# Editing a minibinder against Pseudomonas L-asparaginase 2

The target is L-asparaginase 2 from Pseudomonas.

Target sequence: MTLPLPSRTSHKVALLEASLSADALLVEQLVRLGYEGLVIAGFGAGHLSELWAEVLQPIAAKIPVIVGSRTGAGSTAFNTYGFKGGEIDLTRKGLHMSGFLCPRKARLLLWLLIGCGQQSRLKNFLRDLSVGG

Starting minibinder: SEIFEVDGFVVEVVESDDGKTVTLYIYDKDDVDPDDPDSDHSLASMEIPLEKSEEYIESLKGLN

Predicted complex (target, then binder):
């Protein structure tokens, strides 16, 4: 996919691992510090605790938030688990599931898109990149 | 051309024939076939003026 000329190089995208973070409320500080994107390495097939899901919902309305698997292997689940913090719940809350992209790749993708002003196309890029070629 | 890695991607930097621009080609490292390099397809590409390219490339490398 051809990206337009990037207009920004100093914007910030965070990558956090859910199991290593002491408190989901710390992510609110990232928005205040000017972070423009967020990737969470979640449990199993890309799941979060109910607390993390609730904290991330208002943040996802402000900046793009992607959830991947902290294992870095396989795909995140799609349309499989309905519990709070499962992928159905996260998608309803405006979060994006990374699919086959590991959290590190998802962070780079998001950084590229934001720098080019293409963050509105994130869902399309995640679909195209996570399916493989 | 220059080649480097960032977070499981391979980035190839190709200068234009007139030297005024560079094109970055971004490949998923897991999709690169060393036995058939002509089959490699970039996931994304962008063309950047030469005078802006060094700053952008350094920013991209700093994401590691």
């Amino acid at each position: 996919m051809t990206l337009p000329l990037p207009s920004r190089t100093s914007h910030k995208v965070a990558l956090l691992e859910a199991s290593l973070s002491a408190d989901a409320l710390l992510v609110e500080q990232l928005v205040r510090l000017g972070y423009e994107g967020l990737v969470i390495a979640g449990f199993g097939a890309g799941h979060l605790s109910e607390l993390w899901a609730e904290v991330l919902q208002p943040i996802a309305a402000k900046i793009p938030v992607i959830v991947g698997s902290r294992t870095g292997a396989g795909s995140t689940a799609f349309n499989t688990y309905g519990f709070k913090g499962g992928e159905i719940d996260l998608t309803r809350k405006g979060l994006h599931m990374s699919g086959f992209l590991c959290p590190r790749k998802a962070r780079l993708l998001l950084w590229l898109l934001i720098g080019c002003g293409q963050q509105s196309r994130l869902k399309n890029f995640l679909r195209d990149l996570s399916v493989g070629g | 051309s220059e080649i480097f890695e960032v977070d499981g991607f391979v980035v190839e930097v190709v200068e234009s024939d007139d030297g005024k621009t560079v094109t970055l080609y971004i490949y998923d490292k897991d999709d690169v076939d060393p036995d058939d390099p002509d089959s490699d397809h970039s996931l994304a590409s962008m063309e950047i003026p030469l005078e802006k390219s060094e700053e952008y490339i350094e920013s991209l490398k700093g994401l590691n």

All structures here are computed rather than measured, as is every judgment of whether an edit strengthens, weakens or preserves binding.

## D31T and S59F

The first mutant combines D31T with S59F, and predicted binding is reduced. In the starting design, our baseline, the loop residue D31 only grazes the target's G133, while S59 in the binder's helix rests against the target's T9 and W111. Phenylalanine may be too bulky there, but the mutant has no reliable pose to check. The baseline stays.

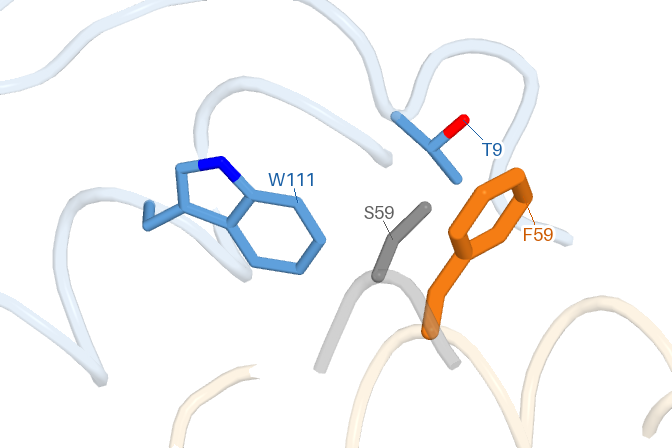
S59F beside the target's T9 and W111, with the old side chain in gray, the new one in orange and target residues in blue. Dashes in these pictures mark polar contacts in a single prediction; the description keeps to bonds found in a majority of the models.

## I48V and S59L

Pairing I48V with S59L is strongly disfavored by the calculation. I48, on the binder's fourth strand, normally lies against the target's L5 and P6, and valine has less reach. Leucine again puts a larger hydrophobic group at position 59. With no dependable model of the complex, either could be responsible, and neither is kept.

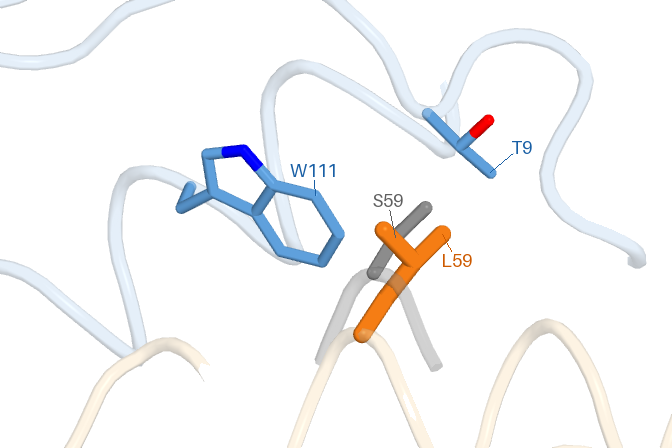
S59L with the target's T9 and W111.

## D28E and Y56Q

D28E with Y56Q is predicted to diminish binding sharply, so both are dropped. The binder's D28, on the third strand, forms a salt bridge with the target's K105, and the helical Y56 nestles against the target's P6, T9 and W111. Glutamate keeps the charge, whereas glutamine gives up a broad aromatic surface. That makes Y56Q the likelier suspect, though no trustworthy pose emerges.

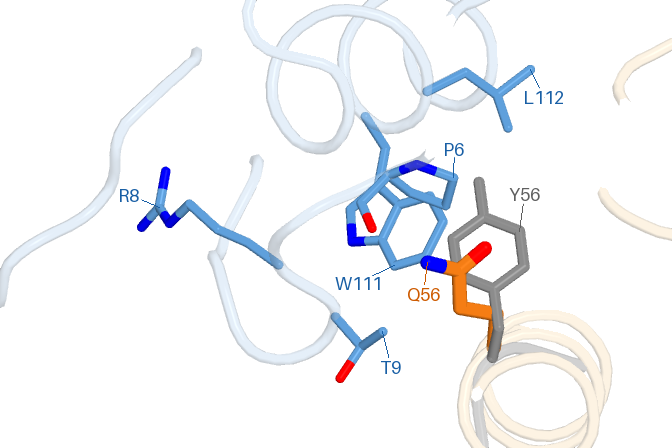
Y56Q laid onto the earlier design's pose, near the target's P6, R8, T9, W111 and L112.

## D7S and K52R

With D7S and K52R, predicted binding is improved. The binder's loop residue D7 touches the target's R104, and serine keeps that contact while adding L108. In the helix, K52 has no lasting contact, but arginine lies along the target's L5 and hydrogen-bonds to the backbone of P6, plausibly thanks to its long reach and broad guanidinium group. The binder's L60 also picks up the target's L108. The edits share the credit and enter the baseline together.

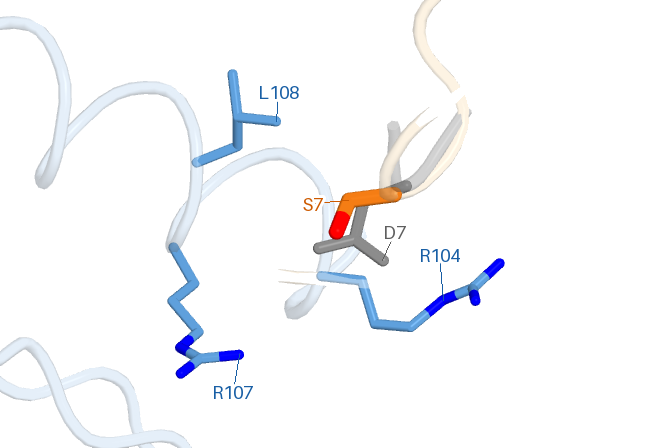
D7S with the target's R104, R107 and L108.

## F9L and D36A

The predicted effect of F9L plus D36A is positive, and this mutant becomes the baseline. On the binder's second strand, F9 sits against the target's K105 and L108. Leucine holds both and adds L109, perhaps because a branched side chain fits this helical surface better than a flat ring. A hydrogen bond from the binder's S59 to the backbone of the target's T9 is lost. Loop position 36 makes no consistent contact before or after, although an indirect contribution remains possible.

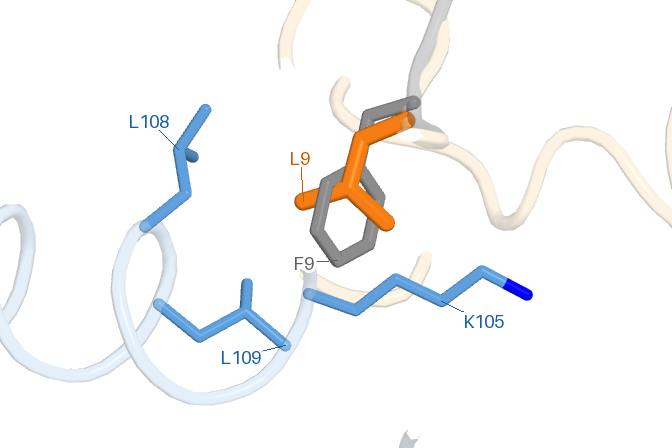
F9L with the target's K105, L108 and L109.

## R52Y and Y56R

Swapping two helix residues, through R52Y and Y56R, is predicted to be very harmful. The composition is the same, but arginine leaves the spot where it bonds to the target's P6 backbone, and tyrosine leaves its seat against P6, T9 and W111. No convincing pose is found, which suggests that placement matters for at least one of them. The baseline is retained.

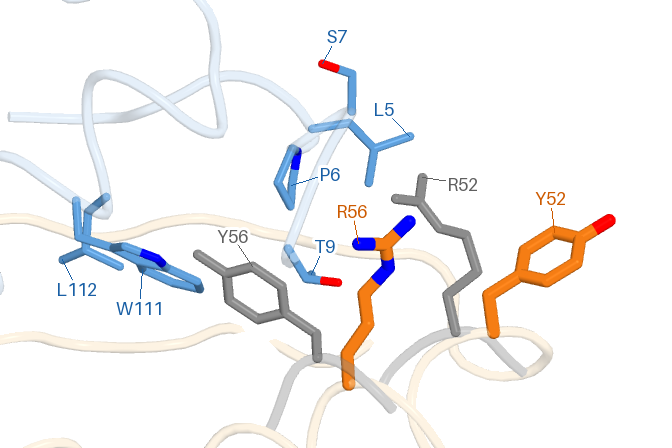
Y56R and R52Y laid onto the earlier design's pose, near the target's L5, P6, S7, T9, W111 and L112.

## M46F

M46F alone greatly reduces predicted binding and is rejected. Methionine on the binder's fourth strand contacts the target's L3 and P6. Phenylalanine keeps these and even reaches L112, but the binder's P49 and R52 both lose their hold on the target's L5. A rigid ring may disturb packing that flexible methionine accommodates, so a local gain can carry a cost farther along the interface.

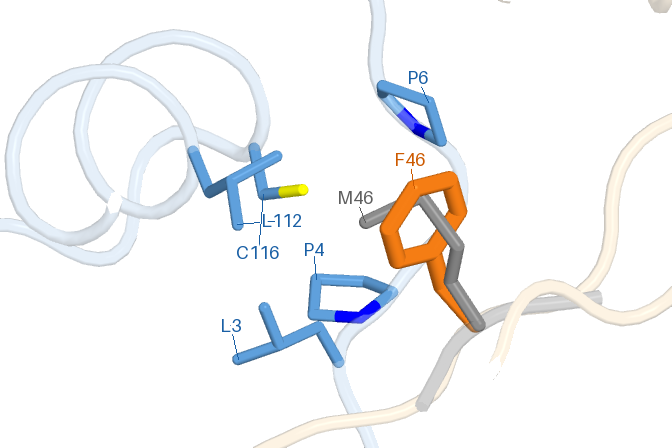
M46F with the target's L3, P4, P6, L112 and C116.

## L60I

L60I is predicted to boost binding. Leucine at this position in the binder's helix meets the target's L108 and W111, whereas isoleucine meets W111 and L112. The two are equal in size and both hydrophobic, so the benefit probably comes from shape, with the branch nearer the backbone suiting this patch. I60 joins the baseline.

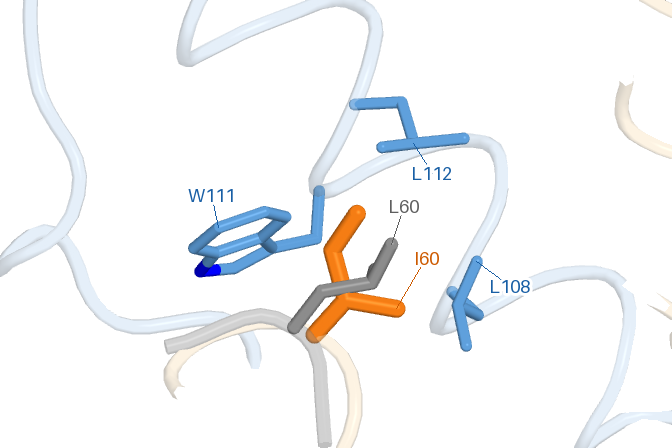
L60I with the target's L108, W111 and L112.

## E55N

E55N leaves predicted binding essentially unchanged. In the baseline, the helical E55 only brushes the target's T9, and asparagine makes no persistent contact. Neither the charge nor the extra length seems to matter much here, and E55 stays.

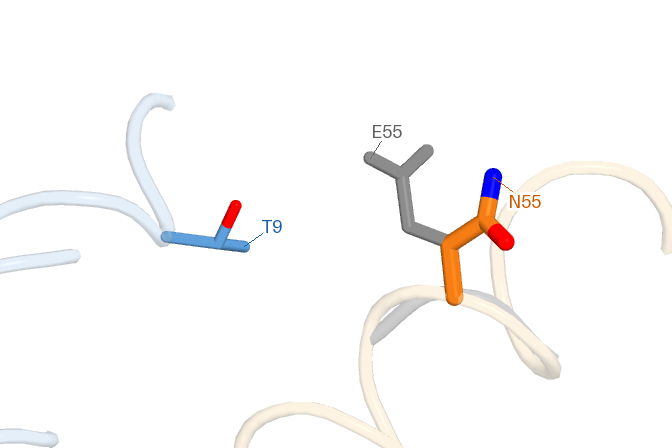
E55N near the target's T9.

## V6D and M46F

The calculation heavily disfavors V6D combined with M46F and yields no reliable pose. V6, on the binder's first strand, normally leans on the target's L108, an unpromising partner for a charged aspartate. But M46F, between the target's L3 and P6, already carries a large predicted penalty alone, so this mutant says little about V6D. Both are discarded.

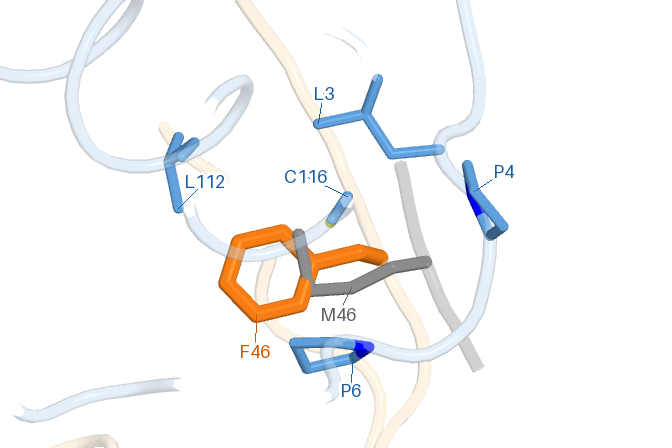
M46F with the target's L3, P4, P6, L112 and C116.

## I60E and L63D

For I60E with L63D, the predicted effect is strongly negative. These residues of the binder's helix cover a hydrophobic patch on the target: I60 touches W111 and L112, while L63 touches L108 and W111 and makes a backbone hydrogen bond to R107. Burying carboxylates there would probably be costly, even with an arginine nearby. No credible pose remains, and the baseline stands.

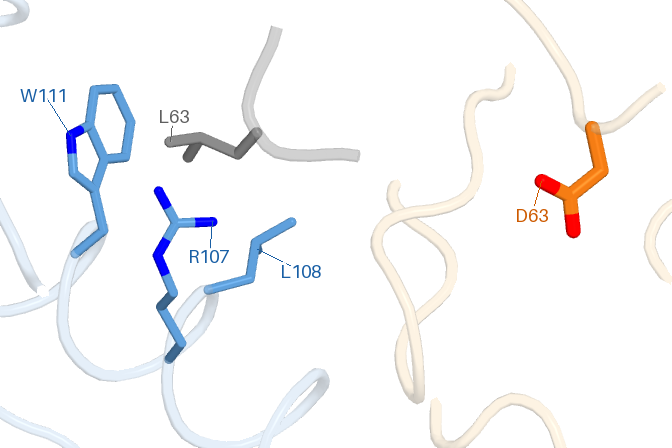
L63D laid onto the earlier design's pose, near the target's R107, L108 and W111.

## L43F and M46F

Putting L43F and M46F on the fourth strand reduces predicted binding substantially, and the pose shifts. The binder's L43 pairs backbones with the target's M1 and touches L129, but F43 trades both for L101 and K105. F46 leaves the target's P6 and meets M1, L3, L109, L112 and F125.

Elsewhere, the binder's I26 gains the target's L108 and Y56 gains L112, while the binder's V6 loses L108 and its S7 loses R104 and L108. The new contacts apparently cannot repay the disruption, and neither edit is kept.

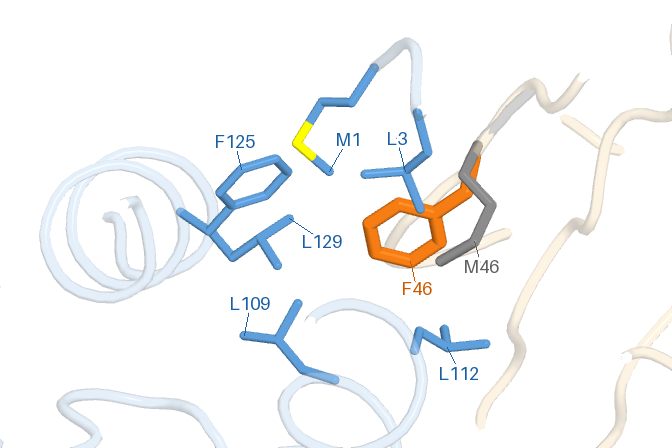
M46F with the old binder laid onto the new pose, among the target's M1, L3, L109, L112, F125 and L129.

## A44S and L63I

A44S together with L63I is predicted to diminish binding. On the fourth strand, A44 just skims the target's M1 and L3, and serine adds a hydrogen bond to the M1 backbone. Near the helix end, I63 keeps leucine's contacts. The losses appear elsewhere: the binder's M46 and I48 let go of the target's P6, and I60 lets go of W111. That looser packing may outweigh the new bond, so the baseline is unchanged.

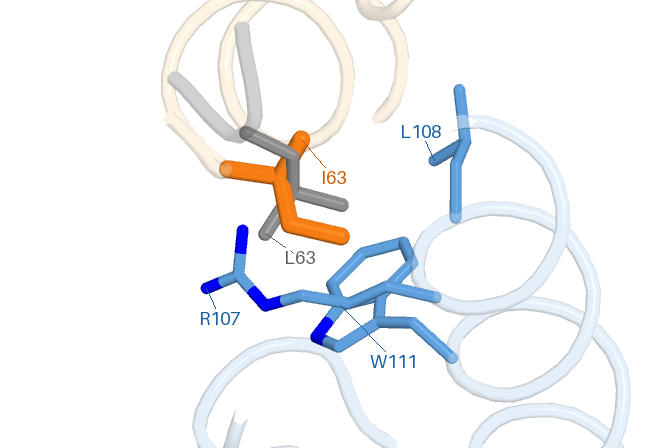
L63I with the target's R107, L108 and W111.

## L43N and L63F

The mutant carrying L43N and L63F is disfavored by the calculation and set aside. N43 preserves the backbone pairing with the target's M1 and the contact with L129, though it offers that leucine a polar partner. F63 still meets the target's R107, L108 and W111, but its backbone hydrogen bond to R107 is gone. Either difference could explain the decline.

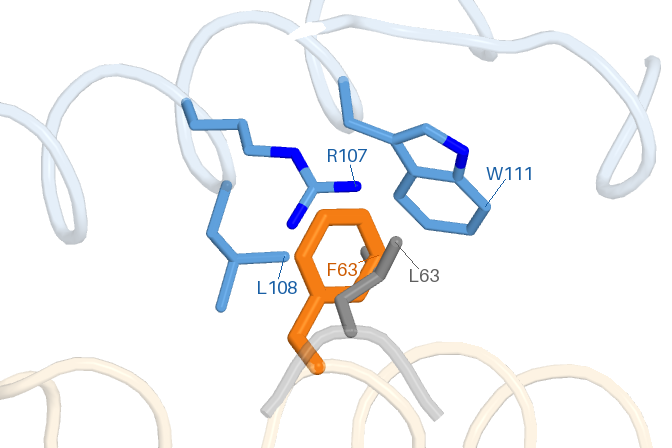
L63F with the target's R107, L108 and W111.

## N64S

N64S is predicted to be harmless, with no clear benefit. The binder's terminal asparagine hardly reaches the target's R104, and serine finds no regular partner. This position appears peripheral, and the baseline keeps N64.

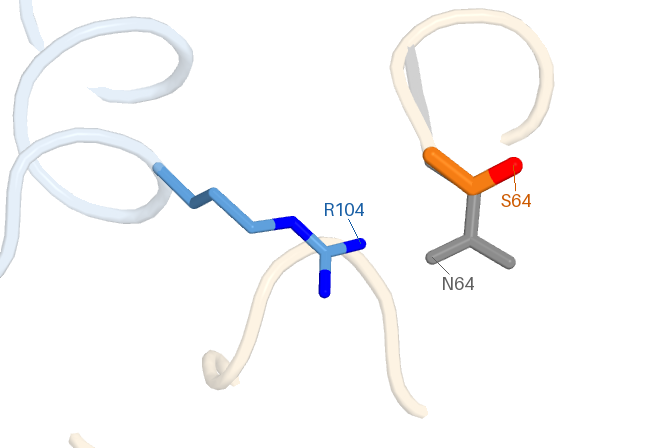
N64S near the target's R104.

## L9H and A44V

Predicted binding is reduced by L9H plus A44V, and the pair is not adopted. The binder's H9 meets the same target residues as leucine, K105, L108 and L109, but brings a polar ring to a largely hydrophobic surface. The binder's V6 also loses L108. Meanwhile V44 settles against the target's L3 and F125, and the neighboring S45 gains a hydrogen bond to the target's T2. The contacts point toward histidine as the liability, without proving it.

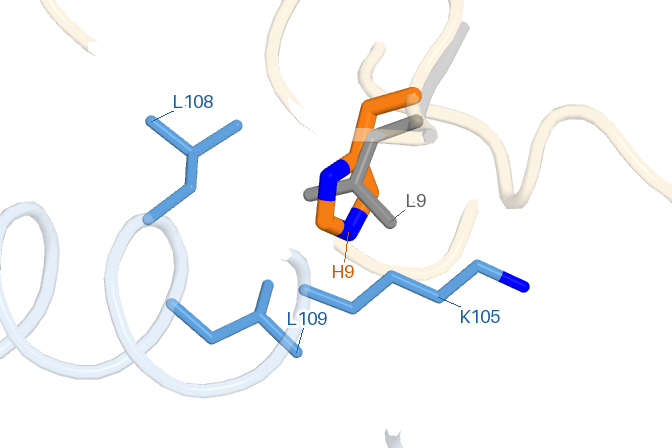
L9H with the target's K105, L108 and L109.

## A44V and S59E

A44V with S59E is predicted to be helpful, and both enter the baseline. Valine again replaces alanine's faint contacts with packing against the target's L3 and F125, and the binder's S45 again bonds to T2. In the helix, E59 keeps the target's W111 but gives up T9, while R52 loses L5 and I60 loses W111.

The repeated gains around V44 suggest that it fills useful hydrophobic space and that L9H hurt the previous mutant. Still, neither A44V nor S59E is tested alone, so the credit cannot be divided.

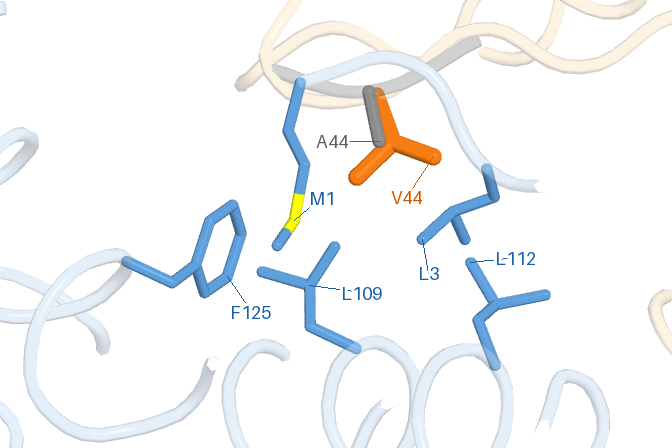
A44V with the target's M1, L3, L109, L112 and F125.

## What this target wants from a binder

The best design carries D7S, F9L, D36A, A44V, K52R, S59E and L60I. Its predicted binding is greatly improved over the start, and its interface is modelled with confidence.

Final minibinder: SEIFEVSGLVVEVVESDDGKTVTLYIYDKDDVDPDAPDSDHSLVSMEIPLERSEEYIEEIKGLN

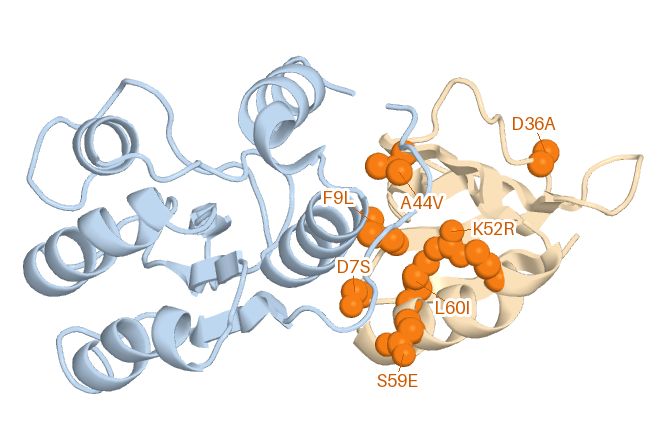
The final complex, with the target in pale blue, the binder in pale orange and side chains that differ from the start as orange spheres.

The predictions favor a binder strand that pairs with the target's N-terminal segment, with the backbones of L43 and S45 bonding to M1 and L3. Around that pairing they favor moderately sized hydrophobic side chains: V44 against the target's L3 and F125, flexible M46 against L3 and P6, and I48 and P49 against L5.

The target's helix from R104 to L112 is best served, in these models, by aliphatic residues, namely the binder's V6, L9, I26, I60 and L63. Polar groups border this patch, with the binder's small S7 beside R104 and its acidic D28 and D30 bridging to K105. The preferred binder helix also places an aromatic Y56 against the target's P6, T9 and W111, and R52 within reach of the P6 backbone. Binder positions 55 and 64 tolerate the polar replacements tried.

The clearest thing to avoid in the binder is phenylalanine at 46. Paired edits also caution against large hydrophobic residues at 59, losing tyrosine at 56, histidine at 9, acids at 60 and 63, and replacing the leucines at 43 and 63. Overall, the predictions favor side chains that fit their own spot while leaving the surrounding packing and backbone hydrogen bonds largely intact.